A single tryptophan sits in an acidic loop of our target, a RidA family protein from Actinomycetes, and an 88-residue minibinder is modelled against that loop and its neighbours. Every structure and binding outcome here is computed, and none is measured.

Target: MARITKVTNAPAPSGRYSHAIVANGLIFCAGQGSKDPDTWVEAGLDLDEDGTIVGYDIRVQARGCFRNLSSVLASAGAGLDDVVEVNVYLVDMNDFAAMNEVFAEVFPDVQPVRTTIGVAGLPGRNFIEIRAVAVAPKPGEEQR

Starting binder: MLANLRVREVERLGGKRSRLAVAPERGVALDIRLDSRPPVAFLSGNPELSLEEKRELAREILEEVLGAPVEATAKEVDPDLTVIRYRR

A model of the two together, with the target as the first chain:
Amino acid sequence: MARITKVTNAPAPSGRYSHAIVANGLIFCAGQGSKDPDTWVEAGLDLDEDGTIVGYDIRVQARGCFRNLSSVLASAGAGLDDVVEVNVYLVDMNDFAAMNEVFAEVFPDVQPVRTTIGVAGLPGRNFIEIRAVAVAPKPGEEQR
Amino acid sequence: MLANLRVREVERLGGKRSRLAVAPERGVALDIRLDSRPPVAFLSGNPELSLEEKRELAREILEEVLGAPVEATAKEVDPDLTVIRYRR
């Protein structure tokens, strides 16, 4: 079992948890929001002059989630093509179709199992969060 | 002077434009809303900074990006997001 607690280009955990745990040939990834690694703020927000959220782009947020997931997987020697399961959490189920379009862009060939549910809320300024499980590389077989 | 300041233009939802300035050595980013009235920017990052330090850092970045002296005020919205109102 290996704990991954330092990942370049992904948000630091907001509490006492790991970015990922590698165990029994699998990578168990922590949930990922949309925080932009360049700005340290959730992606795709539309803010008024007082900083109040007046809109958001769920496609931008979803792509941000998968970018952060990809960084976590890279630290474990894996990539998005190694993902076997994704849980998708949406604040508003009206965003399902747009999320599904991004999902198809991210996984054009690999078809991970998926659950999508609506939730009452998510941490930070996120309207989507994802959680994934991937296959770990065999010893000496890292993503290159 | 702000080492390694990276600036790029970004098109936001609805065709609105921002100039995004990232100061990695200071741990902040400033989203300058080019079309906003009144002039506004959003400072994110570096939770260790006080509000006055954020205001002054944002003012320095604005001067560098806009090429002119600016006056700025700051109001914290969340621990990681601060509204900067400015005037040239």
């Amino acid at each position: 079992m290996a704990r991954i607690t330092k990942v370049t280009n992904a948000p630091a955990p907001s509490g006492r948890y790991s970015h990922a745990i590698v165990a029994n040939g699998l990578i168990f990834c922590a949930g990922q929001g949309s925080k932009d690694p360049d700005t340290w703020v959730e992606a795709g927000l539309d803010l008024d002059e007082d900083g109040t959220i007046v809109g958001y782009d769920i496609r931008v947020q979803a792509r941000g989630c998968f970018r952060n997931l990809s960084s976590v997987l890279a630290s474990a020697g894996a990539g998005l093509d190694d993902v076997v399961e994704v849980n998708v959490y949406l604040v508003d189920m009206n965003d399902f179709a747009a999320m599904n379009e991004v999902f198809a862009e991210v996984f054009p060939d690999v078809q991970p199992v998926r659950t999508t549910i609506g939730v009452a809320g998510l941490p930070g300024r996120n309207f989507i969060e994802i959680r994934a499980v991937a296959v770990a590389p065999k010893p000496g077989e890292e993503q290159r | 002077m702000l080492a390694n300041l990276r600036v790029r233009e970004v098109e936001r939802l609805g065709g609105k434009r921002s100039r995004l300035a990232v100061a990695p050595e200071r741990g902040v980013a400033l989203d300058i809303r080019l079309d906003s009235r009144p002039p506004v920017a959003f400072l994110s990052g570096n939770p260790e900074l006080s509000l006055e330090e954020k205001r002054e850092l944002a003012r320095e970045i604005l001067e560098e990006v806009l090429g002119a002296p600016v006056e700025a005020t700051a109001k914290e919205v969340d621990p990681d997001l601060t509204v900067i109102r400015y005037r040239r």

At the start, binder strands rest on the target's Thr39, Trp40 and Leu47, while binder Asp78 and Asp80 form salt bridges with its Arg125. Each variant faces the incumbent, the best design so far.

If a G27P, D78R variant were built, would it beat the incumbent? Probably not; it is predicted to fall short. Binder Pro27 settles against target Trp40, but Arg78 replaces the salt bridge to target Arg125 with two neighbouring positive charges, a plausible cost.

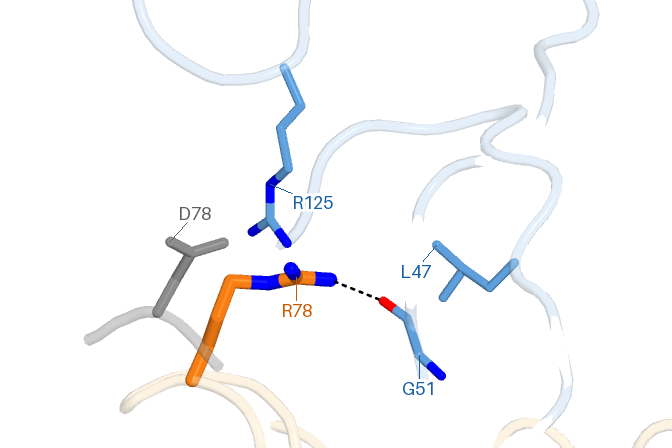
D78R near target Leu47, Gly51 and Arg125, with the old side chain gray, the new one orange and target residues blue. The close-ups each come from a single predicted structure, whose polar contacts are dashed; only those that persist from model to model count as bonds in the text.

How does R33Y affect recognition of the target? Predicted recognition looks essentially the same, so the incumbent stays. Like the arginine, the tyrosine hydrogen-bonds to the backbone of target Leu47. It also packs against that residue, to no evident benefit.

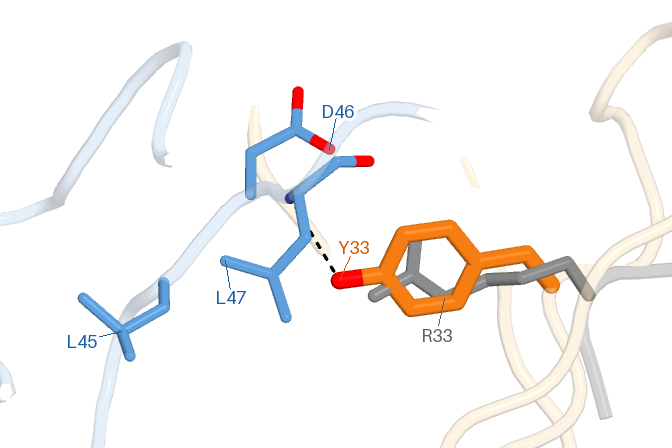
R33Y beside target Leu45, Asp46 and Leu47.

True or false: with S36D and D80N, the binder falls behind the incumbent? True; it is predicted to bind less well. Binder position 36 makes no lasting contact either way. Asn80 reaches the backbone of target Trp40 but gives up the salt bridge to Arg125, perhaps a poor trade.

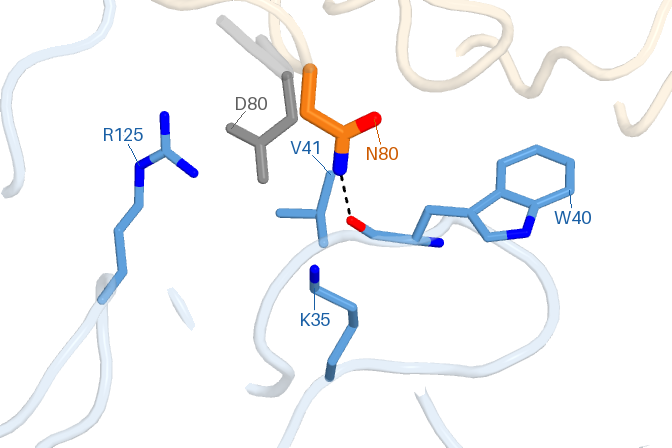
D80N with target Lys35, Trp40, Val41 and Arg125.

Would V22I, R33Y, P38K and K75R together beat the incumbent? Most likely, yes, by prediction, and all four carry forward. Binder Ile22 packs against target Thr39 and Tyr33 against Leu47. Binder Lys38 adds a hydrogen bond from its backbone to target Glu49, and Arg75 one to the backbone of Asp50. R33Y alone was neutral, so the gain presumably needs some of the others.

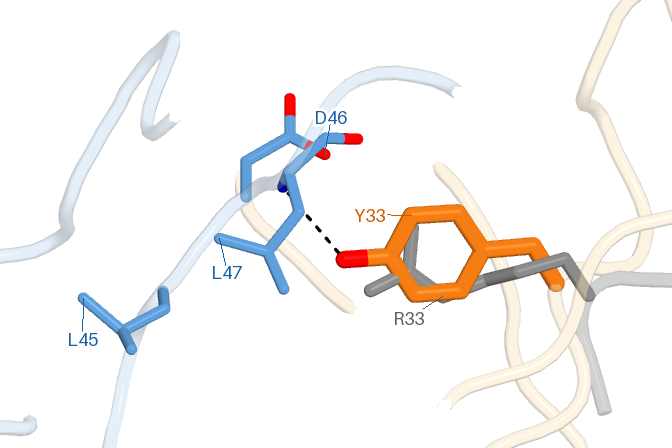
R33Y with target Leu45, Asp46 and Leu47.

What do V28Y and A29P do to recognition? It is predicted to suffer greatly, and no reliable bound arrangement emerges. Binder Val28 only grazed target Trp40, while Ala29 lay against Thr39. Proline lacks the backbone NH that strand pairing uses, so it may disrupt this strand.

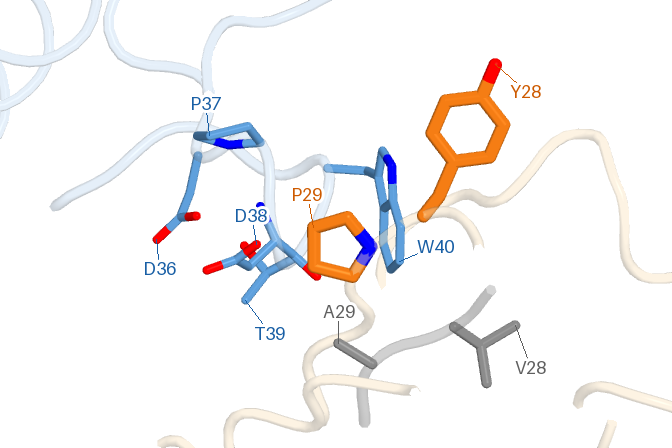
V28Y and A29P laid onto the earlier pose, by target Asp38, Thr39 and Trp40.

True or false: A29M, K38N, F42Y and V83R weaken binding? True, and by a large predicted margin; again the binder cannot be placed with confidence. Its Ala29 had touched target Thr39, Lys38 had bonded to Glu49, and Phe42 had rested on Leu47. Three of the replacements add bulk, but no single culprit can be identified.

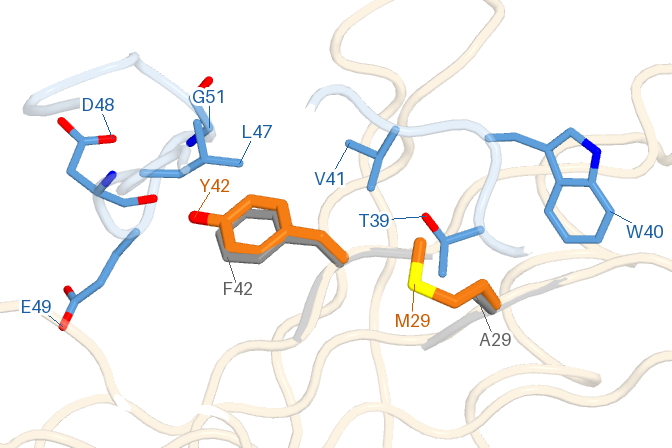
F42Y and A29M laid onto the earlier pose, by target Thr39, Trp40 and Leu47.

Would K38L outdo the incumbent? Probably not; its predicted binding is weaker. The leucine leans on target Glu49 without the earlier backbone hydrogen bond, and binder Asp80 loses its bridge to target Arg125. Lysine may simply suit these acidic surroundings better.

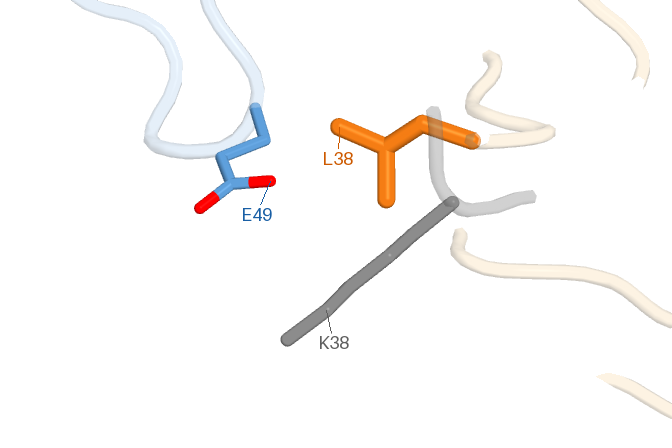
K38L beside target Glu49.

How does recognition respond to G27R, Y33R, A68S and D80G? In the prediction, it suffers. Binder Arg27 gains contact with target Trp40, and Ser68 stays clear of the interface. Arg33 keeps its hydrogen bond to target Leu47 but loses the packing, and Gly80 forfeits salt bridges to target Lys35 and Arg125. These losses may share the blame.

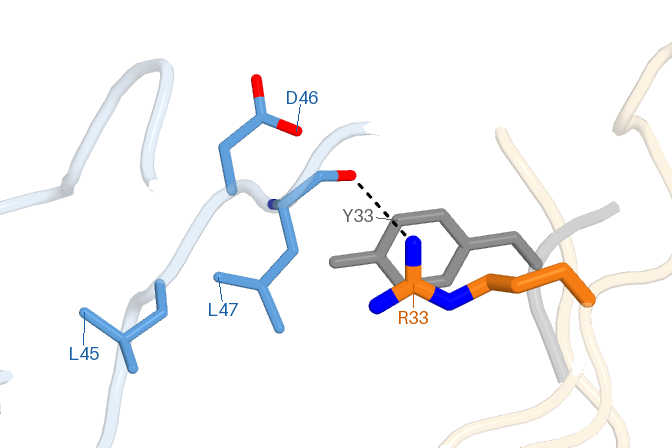
Y33R beside target Leu45, Asp46 and Leu47.

True or false: L20V leaves the binder weaker than the incumbent? False; it is predicted to bind better and takes over. Where leucine touched target Thr39, valine touches both Thr39 and Val41. The pose shifts, and binder Arg6 and Arg8 form salt bridges with target Asp38, although some older contacts go. The shorter side chain seems to let the binder reseat itself.

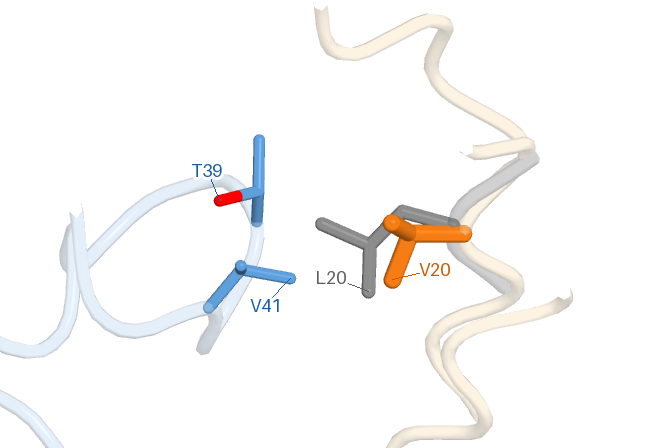
L20V by target Thr39 and Val41, with the old binder laid onto the new pose.

Would F42Y by itself beat the incumbent? Probably not; it is expected to fall short. Binder Phe42 now packs against target Gly51 and Arg125. Tyrosine keeps the Arg125 contact and swaps the Gly51 packing for a hydrogen bond to its backbone. That bond may not repay the cost of taking a hydroxyl out of water.

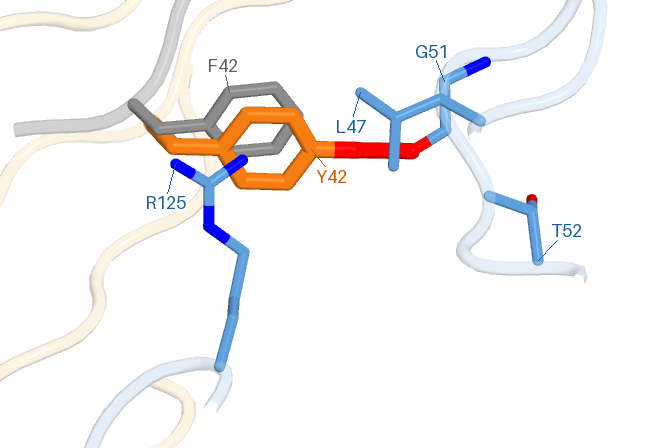
F42Y among target Leu47, Gly51, Thr52 and Arg125.

What is the effect of D78L on recognition? The prediction is a steep decline. In this pose, binder Asp78 touches target Pro123 and hydrogen-bonds to the Gly124 backbone. Leucine touches both but cannot make that bond, and binder Asp80 loses its bridge to target Lys35. A bulky, greasy group may sit badly against this loop.

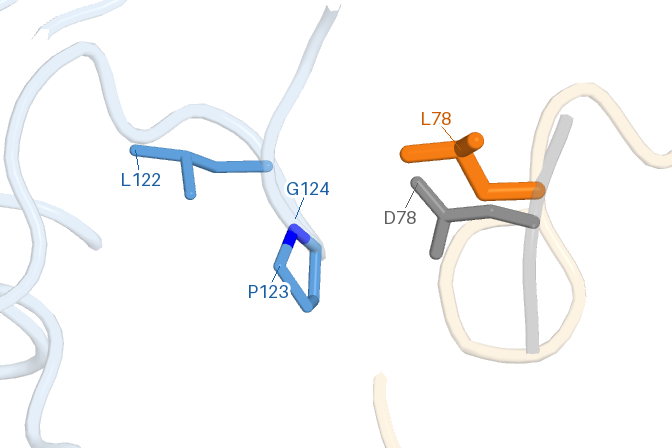
D78L against target Leu122, Pro123 and Gly124.

True or false: Y33D with L81M binds less well than the incumbent? True; predicted binding is far weaker. Binder Met81 keeps the leucine's contacts with target Gly124 and Arg125. Asp33, however, loses the tyrosine's hydrogen bonds to the backbone of target Leu47 and Asp48, along with its packing. A short, negative side chain beside an acidic stretch is the likelier problem.

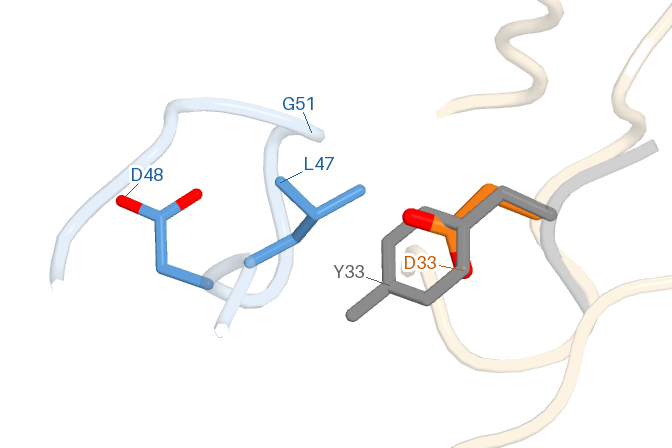
Y33D near target Leu47, Asp48 and Gly51.

Would an R37D variant overtake the incumbent? Probably not; it is predicted to fall far short. Binder Arg37 lay against target Glu49, their backbones hydrogen-bonded. Aspartate hardly reaches it, the pose moves, and binder Leu13 loses its backbone pairing with target Leu45. Repulsion from the acidic loop is a reasonable explanation.

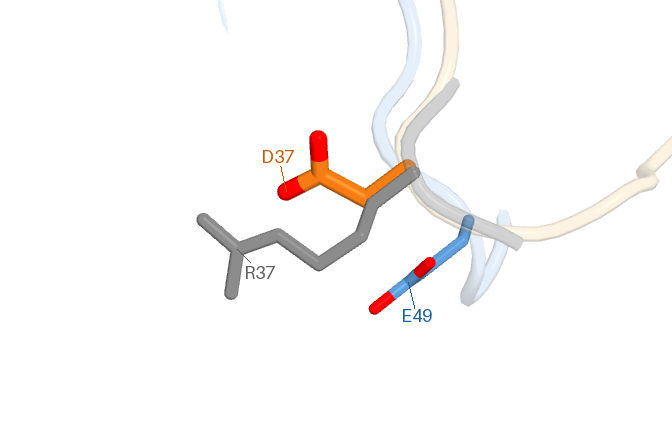
R37D by target Glu49, with the old binder laid onto the new pose.

What do D78A and L81V mean for recognition? It is predicted to improve, and both changes join the incumbent. Binder Ala78 lets go of the target, while Val81 still packs against target Gly124 and Arg125. Binder Pro79 now meets target Pro123 and pairs backbones with Gly124. The aspartate's hydrogen bond is thus dispensable here, and the two smaller side chains may let the backbones approach.

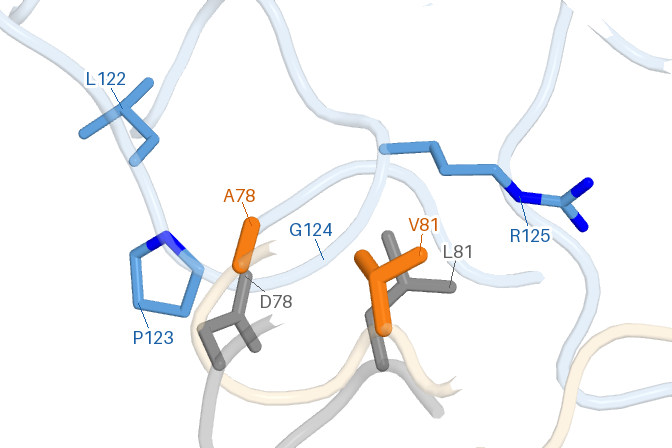
L81V and D78A along target Pro123, Gly124 and Arg125.

True or false: R6S, R12H, K16Y and R85I cost the binder affinity? True, and the predicted loss is large. Binder Ser6 abandons target Asp38, His12 loses Leu45, and Tyr16 trades the Asp46 salt bridge for packing. Binder position 85 had little contact to lose. Removing four positive charges probably hurts against so acidic a surface.

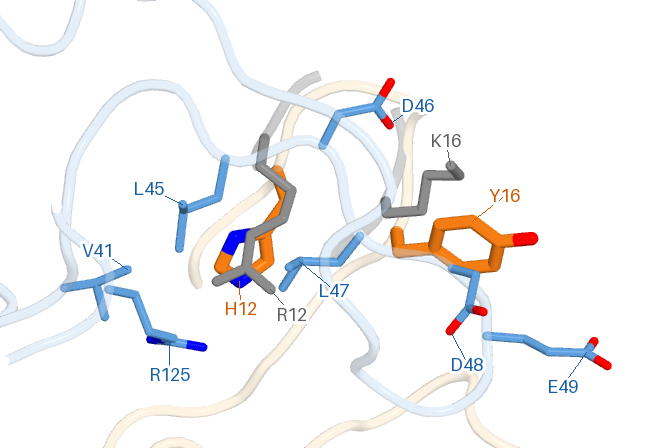
R12H and K16Y near target Leu45, Asp46, Leu47 and Glu49.

Would R8I, R12S, V28I and R85K beat the incumbent? Probably not; predicted binding falls far behind. Binder Ile8 merely brushes target Asp38, Ser12 loses target Leu45, and the salt bridges from binder Arg6 and Lys16 disappear too. Binder positions 28 and 85 remain marginal, which casts suspicion on the two arginines removed from the first strand.

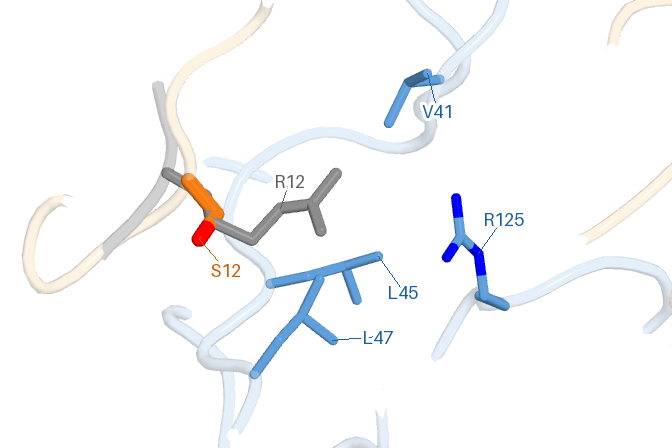
R12S near target Val41, Leu45, Leu47 and Arg125.

How does R8Q alone affect recognition? It is predicted to suffer badly. Glutamine still packs against target Thr39 and hydrogen-bonds to the Asp38 backbone, but the salt bridges from binder positions 8 and 6 to Asp38 both vanish. As isoleucine also hinted, this position appears to need its positive charge.

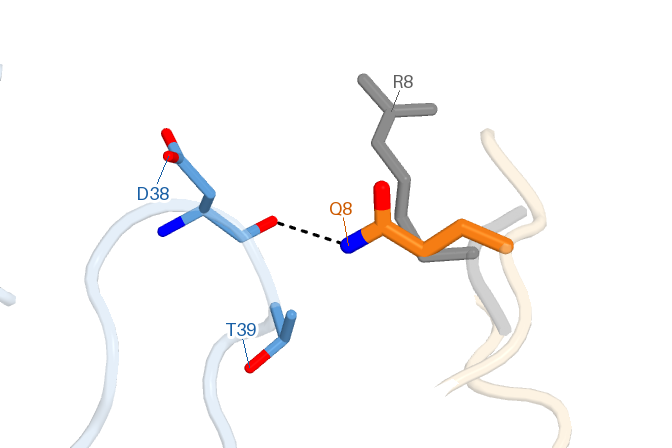
R8Q beside target Asp38 and Thr39.

The best design overall carries L20V, V22I, R33Y, P38K, K75R, D78A and L81V. It is predicted to bind far better than the starting binder, with a confidently modelled interface.

Final binder: MLANLRVREVERLGGKRSRVAIAPERGVALDIYLDSRKPVAFLSGNPELSLEEKRELAREILEEVLGAPVEATAREVAPDVTVIRYRR

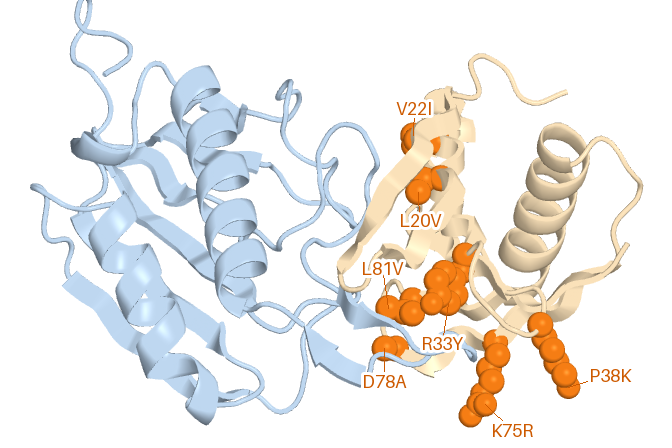
The final complex, with the target pale blue, the binder pale orange and side chains that differ from the start as orange spheres.

So what does this target want? The predictions favor positive side chains facing its acidic residues: binder Arg8 and Arg6 at Asp38, Lys16 at Asp46, and Arg37 at Glu49 and Asp50, with lysine next door at 38. Single changes support this for positions 8, 37 and 38. The target's Lys35 and Arg125 are met in turn by binder Asp80 and Asp31.

For packing, they favor compact, nonpolar binder residues, Val20, Ile22 and Ala29, over target Thr39, Trp40 and Val41. Binder Leu13 pairs its backbone with target Leu45, Tyr33 bonds to the backbone of Leu47 and Asp48, and Phe42 covers Gly51 and Arg125. Small residues at binder 78 and 81, tested as a pair, accompany Pro79 against target Pro123 and Gly124.

They weigh against stripping positive charge from the binder's first strand, aspartate at 37, tyrosine at 42 and leucine at 78. Less certainly, since these came with other changes, they discourage aspartate at 33, arginine at 78, replacing Ala29 and losing Asp80.